Q: The target is a fatty-acid-CoA ligase from Mycobacterium, possibly a single domain: MLARMDGVADAAVIGVPDQRLGEVGRAFVVARPGTGLDEASVIAYTREHLANFKTPRSVRFVDVLPRNAAGKVSKPQLRELG

The starting antibody Fv, numbered sequentially along each chain, is: VH: QVQLVQSGAEVKKPGSSVKVSCKASGGTLRYYTISWVRQAPGQGLEWMGWIRVGSGTTNYAQKFQGRVIITADESSNTAYMELNSLKSEDTAVYYCAKLGPREIDIETRIVTQYFEIWGQGTMVTVSS VL: DIVLTQTPLSLPVSLGDQASISCRSSQSLLDGNVYNVLHWYLQKPGQSPKLLIYKISERASGVPDRFSGSGSGTDFTLKISRVEAEDLGVYFCSQFDSKGRATFGAGTKLELK

Predicted complex (target, then binder):
Amino acid sequence: MLARMDGVADAAVIGVPDQRLGEVGRAFVVARPGTGLDEASVIAYTREHLANFKTPRSVRFVDVLPRNAAGKVSKPQLRELG
Amino acid sequence: QVQLVQSGAEVKKPGSSVKVSCKASGGTLRYYTISWVRQAPGQGLEWMGWIRVGSGTTNYAQKFQGRVIITADESSNTAYMELNSLKSEDTAVYYCAKLGPREIDIETRIVTQYFEIWGQGTMVTVSS
Amino acid sequence: DIVLTQTPLSLPVSLGDQASISCRSSQSLLDGNVYNVLHWYLQKPGQSPKLLIYKISERASGVPDRFSGSGSGTDFTLKISRVEAEDLGVYFCSQFDSKGRATFGAGTKLELK
């Protein structure tokens, strides 16, 4: 879903613990170079376009998503990023 | 358990340059933002700049713009800070630090970033 | 550009005292409909700084609950309910702005009377 937002080159989501909801999403997004992707626009897009149980609570900006030898996003390395 | 290990102390003359290294262990530097912060003897912390290693993007504090060069070498898992045209006022301990990713909380609209892990520091002394 | 002003610069205490350290920002941390927030670091004698409190009030891993942070707007406070010898050192507040630039307060030295 976030991968379809203007200015987003790549995205991935993991689940993380939450005291209120048990588990919430944490998204990691890679901004397209030169697009000027900002935090306010990501907040607005996320609130507008996601179902509540699929809405990430947090979004982290990264330069590259870690991938394994098969080209799949490495969730263990994503969790290491924070 | 990411650790940052910095190069050893240096004594430099005014007008020269210094290049301090910061090697990451227990992690992959490509995914990090590495910041440099200095502390003159008996003084506070002063941010110098950072590098987002994966993209090579840098951001320098205005005070150091034109004098500082921050680089990284992914093959050696090492970041570098070079400070040119040294003056006695540049005598300080120089720290590298890993930043966490810049994070947005969608509900509260809070944007967060902080220094997660610090190197041990490198003393640079500039004297005649 | 944001300036963080810490008070006091030196805080002499006896062990077991309460301690309170203030950090005031020169302007609101609201920028572009997002909130940048304040963090606290402790630098013990002879050591590198370490994260103590992040996001105003959240304790970093391993930080005892005698440390608490609070604040809003431009005024932020770090409190220690009962000072122990291991708490001695210099406390720095810090924030990142919307352009990714960091600033630090000048530091508060917590020291024995």
């Amino acid at each position: 879903m976030l991968a379809r937002m203007d200015g987003v080159a790549d995205a991935a989501v993991i689940g993380v613990p939450d005291q209120r909801l048990g588990e919430v999403g944490r998204a990691f997004v890679v901004a397209r170079p030169g697009t000027g992707l900002d935090e306010a626009s990501v907040i607005a897009y996320t609130r507008e376009h996601l179902a509540n149980f699929k809405t990430p609570r947090s979004v982290r900006f990264v330069d590259v998503l870690p991938r394994n030898a098969a080209g799949k996003v490495s969730k263990p390395q994503l969790r290491e990023l924070g | 358990q990411v650790q940052l290990v910095q190069s050893g102390a240096e004594v430099k003359k005014p007008g020269s340059s210094v290049k301090v290294s910061c090697k990451a262990s227990g992690g992959t530097l490509r995914y990090y933002t590495i910041s440099w912060v200095r502390q003159a003897p008996g003084q506070g912390l002063e941010w110098m700049g950072w590098i987002r290693v994966g993209s090579g993007t840098t951001n320098y504090a205005q005070k150091f713009q034109g004098r500082v060069i921050i680089t990284a070498d992914e093959s050696s898992n090492t970041a570098y800070m070079e400070l040119n045209s040294l003056k006695s006022e540049d005598t300080a301990v120089y720290y590298c630090a890993k930043l966490g990713p810049r994070e947005i909380d969608i509900e509260t609209r809070i944007v967060t970033q902080y220094f997660e892990i610090w190197g041990q520091g490198t003393m640079v002394t500039v004297s005649s | 550009d944001i300036v963080l002003t810490q008070t006091p610069l030196s805080l002499p205490v006896s062990l077991g005292d309460q301690a309170s350290i203030s950090c005031r920002s020169s302007q609101s941390l609201l920028d572009g409909n997002v909130y940048n927030v304040l963090h606290w670091y402790l630098q013990k004698p002879g050591q590198s700084p370490k994260l103590l409190i992040y996001k105003i009030s959240e304790r970093a891993s391993g930080v005892p609950d005698r440390f608490s942070g609070s604040g809003s707007g431009t005024d932020f406070t770090l409190k220690i309910s009962r000072v122990e010898a291991e708490d001695l050192g210099v406390y720095f507040c810090s924030q990142f702005d919307s352009k990714g630039r960091a600033t630090f307060g000048a530091g508060t030295k917590l020291e024995l009377k």

A: All structures and binding outcomes here are computed predictions, not assay measurements.

Q: What does tryptophan do in place of light Gly32, in CDR-L1?

A: It is predicted to be neutral, so the starting design remains the running best. Neither residue holds a contact with the target. Elsewhere, heavy Arg52 loses its salt bridge to target Asp63.

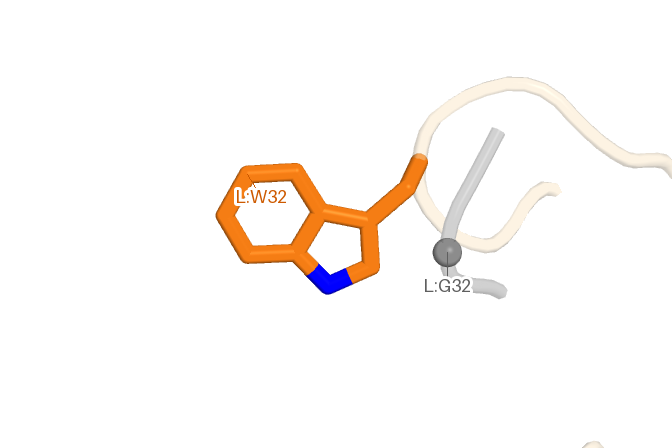
Tryptophan in place of light Gly32, with no target residue near enough to draw; close-ups show old side chains gray, new ones orange and target residues blue. Here and below, any dashes link polar atoms that lie close in one sampled model; some don't hold up in repeat predictions, and the text doesn't count them.

Q: And phenylalanine in place of heavy Gly54, in CDR-H2?

A: Computed binding goes up, making this the running best. Glycine only grazes target Asp63, whereas the ring rests against Asp63 and Val64, probably burying loop surface that glycine leaves open. Heavy Pro101 also gains contact with target Val62, though heavy Ser55 and light Val34 lose some packing.

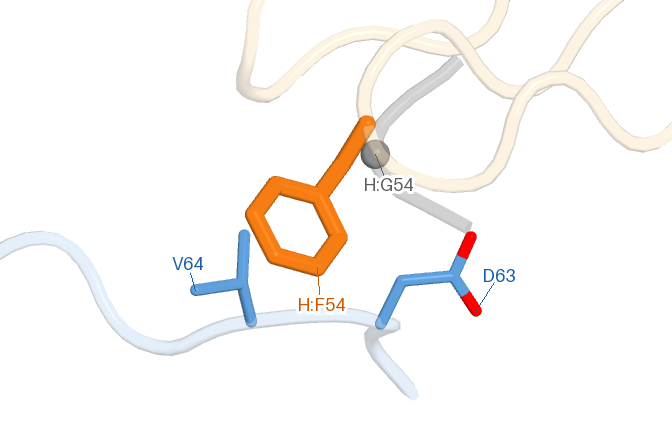
Phenylalanine in place of heavy Gly54, with target Asp63 and Val64.

Q: What about phenylalanine in place of heavy Tyr31, isoleucine in place of heavy Val111 and threonine in place of light Asn36?

A: The modelled interaction gets weaker, and all are dropped. Position 31, in CDR-H1, still meets target Val64, Pro66 and Leu81, position 111 still meets Glu39, and light 36 stays clear. Heavy Pro101 trades target Val62 for Gly82, but the contacts offer no clear explanation.

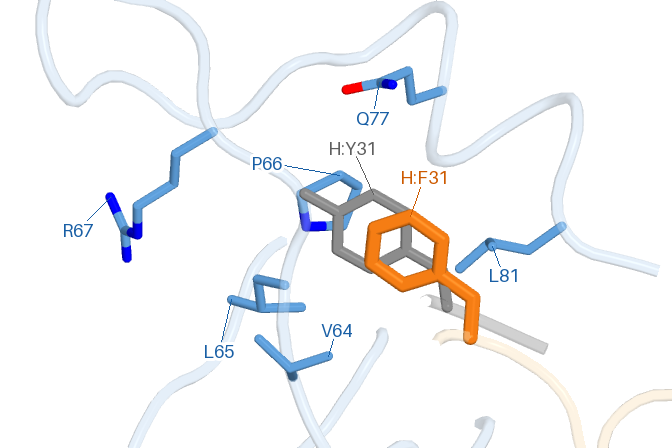
Phenylalanine in place of heavy Tyr31, with target Val64, Pro66 and Leu81.

Q: How does isoleucine fare in place of heavy Thr57?

A: Computed binding holds level, and threonine stays. Neither side chain engages the target from this CDR-H2 position.

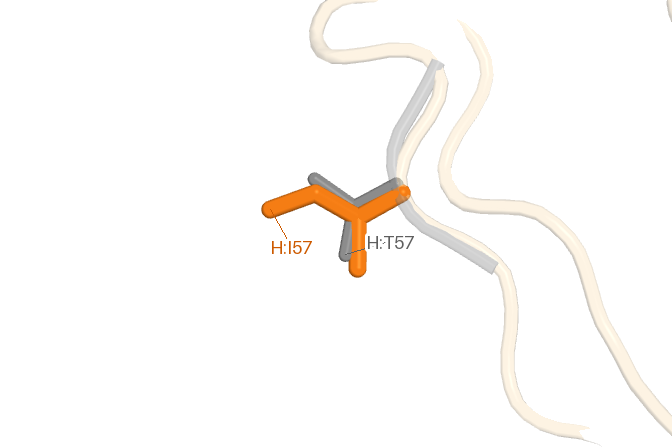
Isoleucine in place of heavy Thr57, with no target residue in range.

Q: Suppose the heavy chain takes histidine in place of Gly26, asparagine in place of Ile104 and tryptophan in place of Glu107?

A: That is predicted to destabilize the complex greatly, so none is kept. No reliable binding arrangement emerges, leaving only the old contacts as clues. In CDR-H3, Ile104 lies against target Glu39, Val42, Ile43, Val59 and Phe61, while Glu107 forms salt bridges with target Arg20 and Arg57. Losing hydrophobic burial and charge pairing together could explain it. Gly26 only brushes target Glu80.

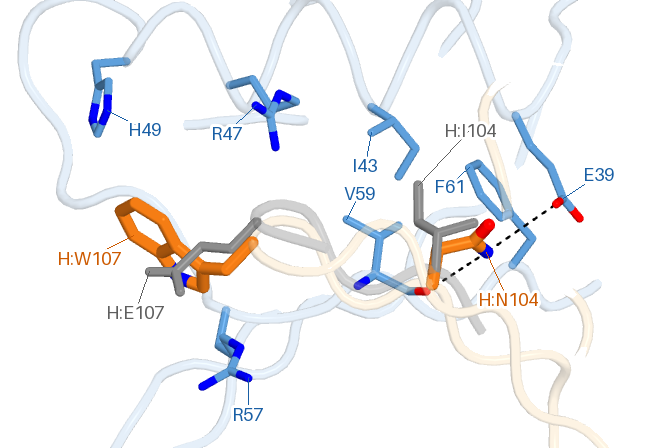
Asparagine in place of heavy Ile104 and tryptophan in place of heavy Glu107, with target Ile43, Arg57, Val59 and Phe61.

Q: What follows from phenylalanine in place of heavy Tyr31, leucine in place of heavy Ile106 and arginine in place of light Lys99?

A: Together they are predicted to be beneficial and enter the running best. Leucine keeps isoleucine's packing against target Ile43, Thr46, Arg57 and Val59, although backbone hydrogen bonds to target Arg47 disappear. Phe31 releases target Leu81, which heavy Tyr32 picks up, and light 99 remains out of contact. Leucine may fit better, but no mutation can be credited alone.

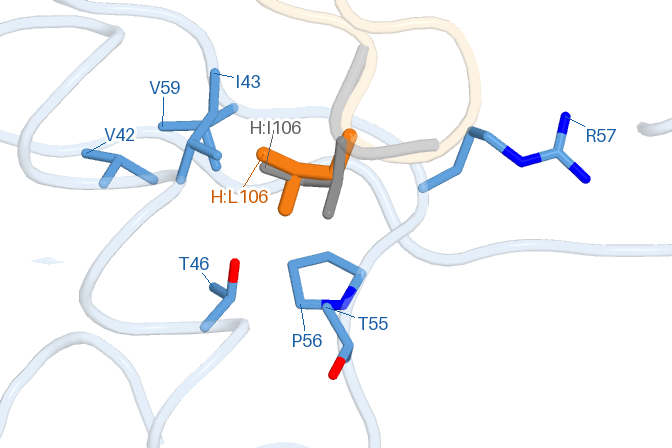
Leucine in place of heavy Ile106, with target Ile43, Thr46, Arg57 and Val59.

Q: And threonine in place of heavy Pro101, in CDR-H3?

A: The predicted effect is neutral, so proline remains. Threonine keeps contact with target Arg60 but exchanges packing on Val62 and Leu81 for hydrogen bonds to the backbone of Leu81 and Gly82. The trade seems even.

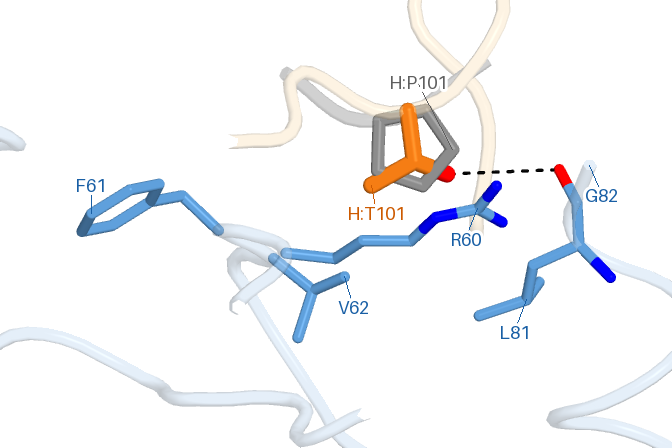
Threonine in place of heavy Pro101, with target Arg60, Val62, Leu81 and Gly82.

Q: What does aspartate do in place of light Asn33?

A: The modelled interaction barely changes, and the mutation is left behind. Both residues skim target Ile43. Aspartate also approaches target Arg47, but forms no salt bridge.

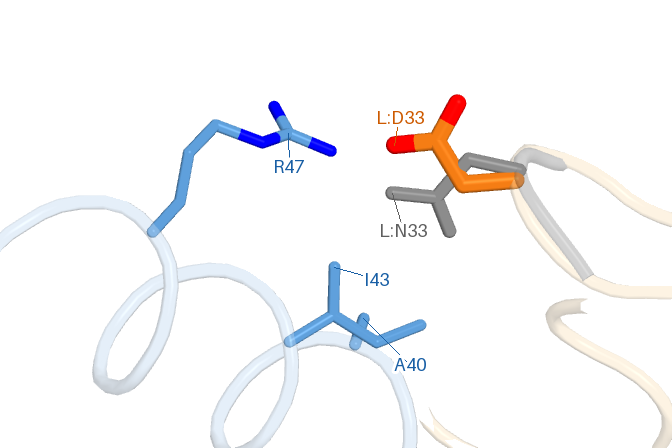
Aspartate in place of light Asn33, with target Ile43 and Arg47.

Q: What about tyrosine in place of Glu103, tryptophan in place of Leu106 and arginine in place of Val111, all in the heavy chain?

A: Computed binding goes down sharply, and the running best stands. Tyrosine forfeits glutamate's salt bridges to target Arg26 and Arg60 and its hydrogen bond to Ser58. Tryptophan shifts from target Thr46 and Val59 toward Arg47 and Thr55, and heavy Ile104 loses packing on target Val59 and Phe61. Arg111's new salt bridge to target Glu39 apparently cannot compensate.

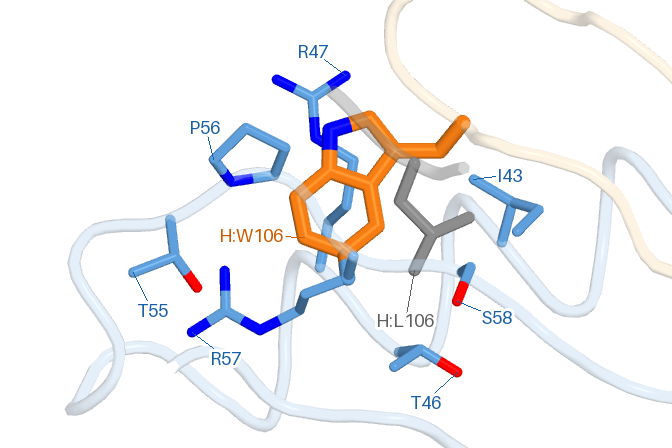
Tryptophan in place of heavy Leu106, with target Ile43, Arg47, Thr55 and Arg57.

Q: How does tyrosine fare in place of heavy Ser55?

A: It is predicted to be neutral and is not adopted. A hydrogen bond to target Asp63 gives way to packing against the same residue, seemingly of similar value.

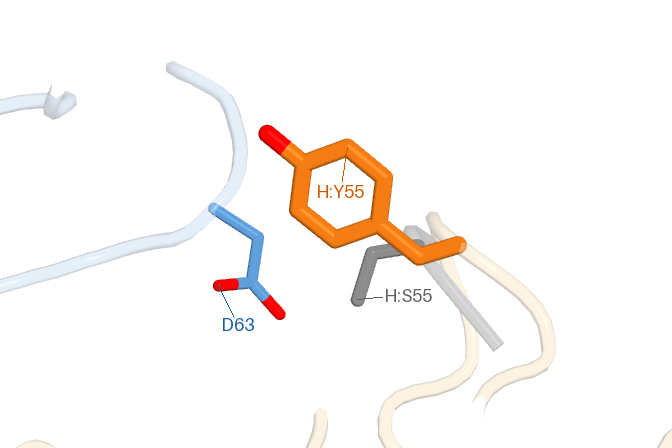
Tyrosine in place of heavy Ser55, with target Asp63.

Q: Suppose the heavy chain has arginine in place of Phe31, asparagine in place of Arg52 and glutamine in place of Ile104?

A: The modelled interaction gets much weaker, with no dependable placement on the target, so all are discarded. They remove the ring against target Val64 and Pro66, the charge paired with Asp63, and the nonpolar side chain against Ile43, Val59 and Phe61. Position 104 again turns polar, making it a suspect, though an unproven one.

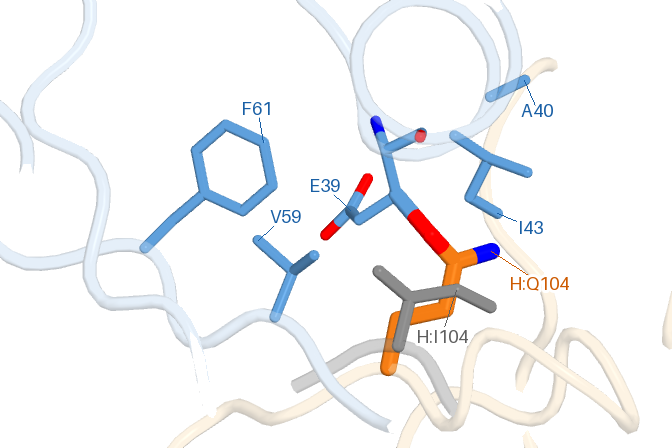
Glutamine in place of heavy Ile104, with target Ile43, Val59 and Phe61.

Q: And valine in place of light Leu30?

A: Computed binding is essentially unchanged, so leucine stays. This CDR-L1 position has no lasting target contact either way.

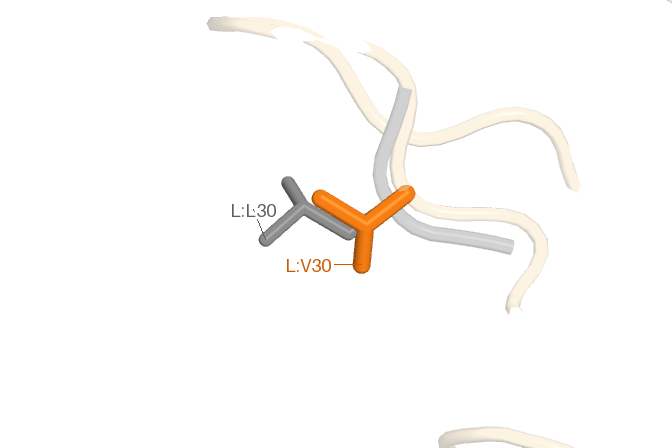
Valine in place of light Leu30, with no target residue close enough to show.

Q: What does threonine do in place of heavy Gly100, in CDR-H3?

A: It is predicted to stabilize the complex and joins the running best. Glycine hardly reaches target Leu81, while threonine sits against Gly82. Heavy Lys98 also gains packing and a hydrogen bond to target Leu81's backbone, suggesting a firmer hold on this end of the target sequence.

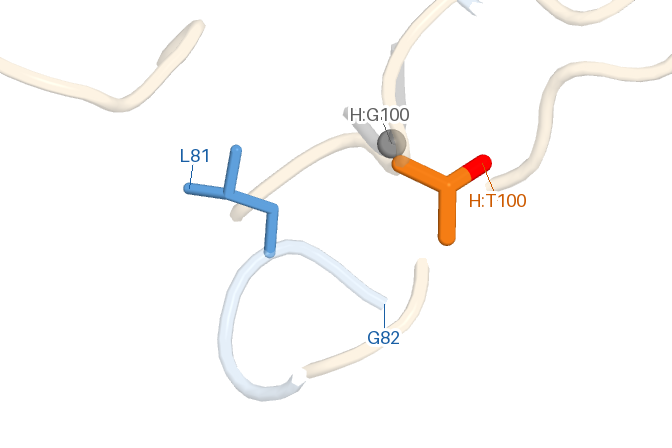
Threonine in place of heavy Gly100, with target Leu81 and Gly82.

Q: What about arginine in place of Gly26, alanine in place of Thr28 and glycine in place of Arg102, all in the heavy chain?

A: The set is predicted to be strongly deleterious and is dropped. Positions 26 and 28 lose only glancing contacts with target Glu80 and Gln77. Gly102 keeps the backbone hydrogen bond to target Phe61 but loses the salt bridge to Glu39. That loss and added loop flexibility are plausible causes, and heavy Ile104 also loses packing on target Val59.

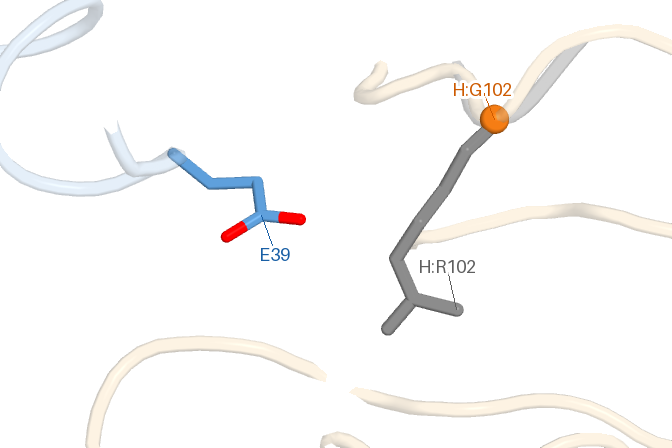
Glycine in place of heavy Arg102, with target Glu39.

Q: And in the heavy chain, tyrosine in place of Lys98, aspartate in place of Glu103 and asparagine in place of Leu106?

A: Computed binding goes down steeply, leaving the running best intact. Tyrosine preserves the contacts with target Leu81, and aspartate preserves both salt bridges. Asparagine adds hydrogen bonds to target Thr46, Arg47 and Pro56 but gives up Val59, perhaps a poor exchange for nonpolar packing. The heavy chain also loses contacts with target Glu80 and Gly82.

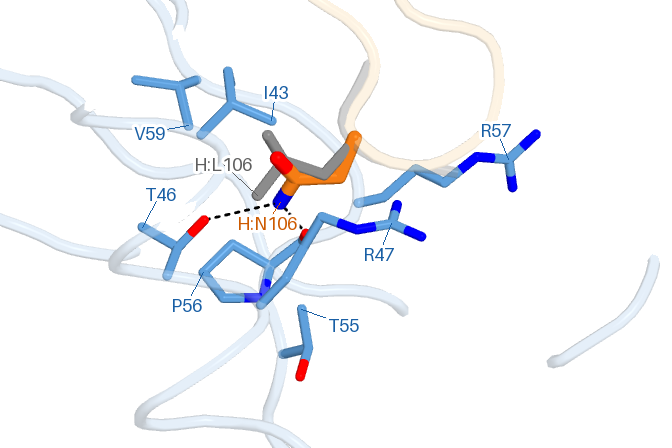
Asparagine in place of heavy Leu106, with target Thr46, Arg47, Pro56 and Val59.

Q: How does tyrosine fare back in place of heavy Phe31?

A: The prediction is neutral, and phenylalanine stays. Both rings cover target Val64 and Pro66, so the hydroxyl seems unimportant, although heavy Tyr32 loses a hydrogen bond to target Glu80.

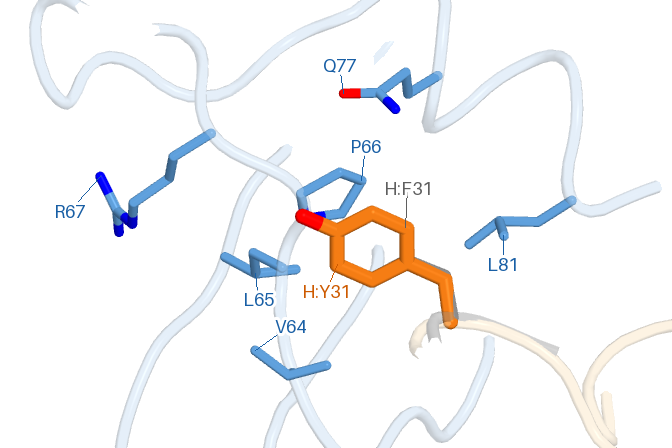
Tyrosine in place of heavy Phe31, with target Val64 and Pro66.

Q: Suppose the heavy chain takes glycine in place of Ser55, glutamine in place of Leu106 and leucine in place of Arg109?

A: The modelled interaction gets far weaker, so none carries forward. Glycine loses the hydrogen bond to target Asp63. Glutamine hydrogen-bonds to target Thr46 and Pro56 but leaves Ile43, and heavy Ile104 loses target Phe61. Leu109 removes a positive charge near target Arg47 and packs against Ile43, which apparently cannot offset these losses.

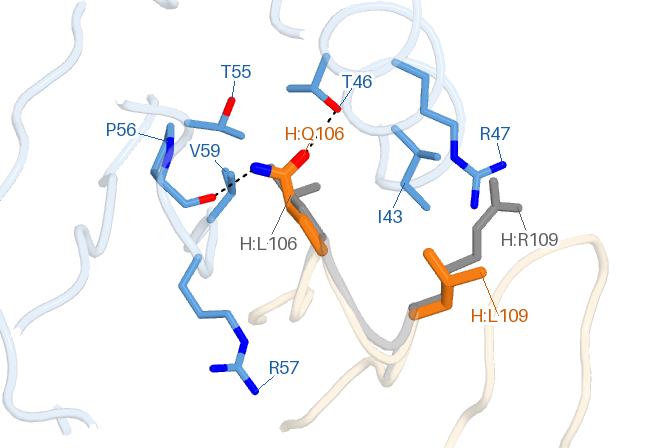
Glutamine in place of heavy Leu106 and leucine in place of heavy Arg109, with target Ile43, Thr46, Arg47 and Pro56.

Q: What about serine in place of Asp105, aspartate in place of Leu106 and leucine in place of Tyr114, all in the heavy chain?

A: They are predicted to destabilize the complex severely and are not kept. Serine loosens contact with target Arg57, and position 114 loses a faint touch on Gly82. Asp106 forms salt bridges with target Arg47 and Arg57 but abandons Thr46 and Val59, while heavy Ile104 loses target Val59 and Phe61. Nonpolar packing probably matters more here than extra charge pairs.

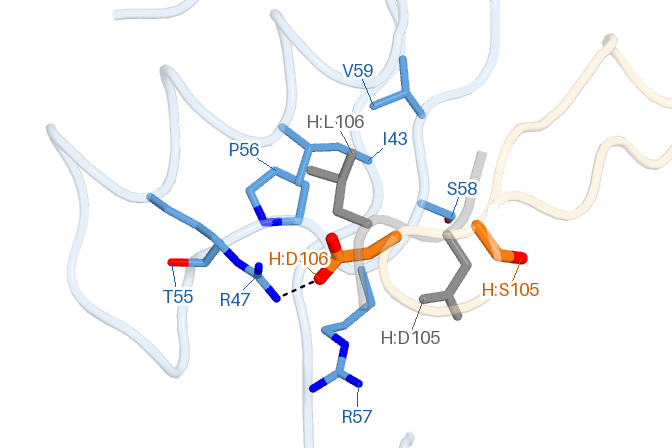
Aspartate in place of heavy Leu106 and serine in place of heavy Asp105, with target Ile43, Arg47, Arg57 and Val59.

Q: Which design is best overall?

A: The one with heavy Phe31, Phe54, Thr100 and Leu106 and light Arg99, whose computed binding is far above the start's: VH: QVQLVQSGAEVKKPGSSVKVSCKASGGTLRFYTISWVRQAPGQGLEWMGWIRVFSGTTNYAQKFQGRVIITADESSNTAYMELNSLKSEDTAVYYCAKLTPREIDLETRIVTQYFEIWGQGTMVTVSS VL: DIVLTQTPLSLPVSLGDQASISCRSSQSLLDGNVYNVLHWYLQKPGQSPKLLIYKISERASGVPDRFSGSGSGTDFTLKISRVEAEDLGVYFCSQFDSRGRATFGAGTKLELK

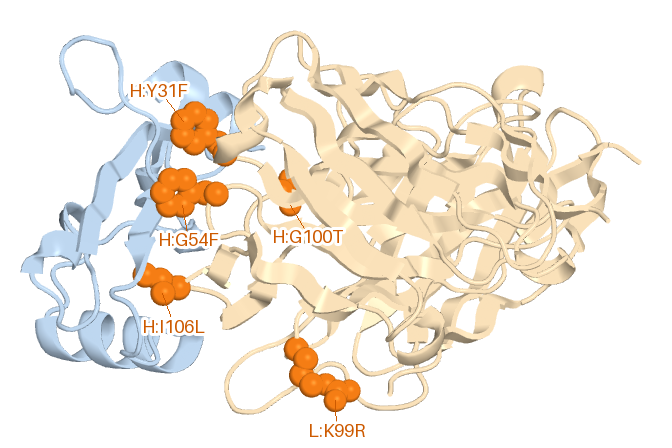
The final complex, with the target pale blue, the binder pale orange and side chains differing from the start as orange spheres.

Q: What does this target want from a binder?

A: The predictions favor a heavy-chain interface centered on CDR-H3, whose backbone at 102, 104 and 106 pairs with target Phe61, Val59 and Arg57. They favor aliphatic side chains at heavy 104 and 106, against target Ile43 and Val59, flanked by complementary charges: heavy Arg102 for target Glu39, heavy Glu103 for target Arg26 and Arg60, and heavy Glu107 for target Arg20 and Arg57.

At the edges, they favor rings at heavy 31 and 54 against target Val64, and threonine at heavy 100 against target Gly82. Single light-chain mutations make little predicted difference.

They disfavor polar residues at heavy 104 or 106, tryptophan at 106, and removal of the flanking charges, although those warnings all rest on mutations made in combination.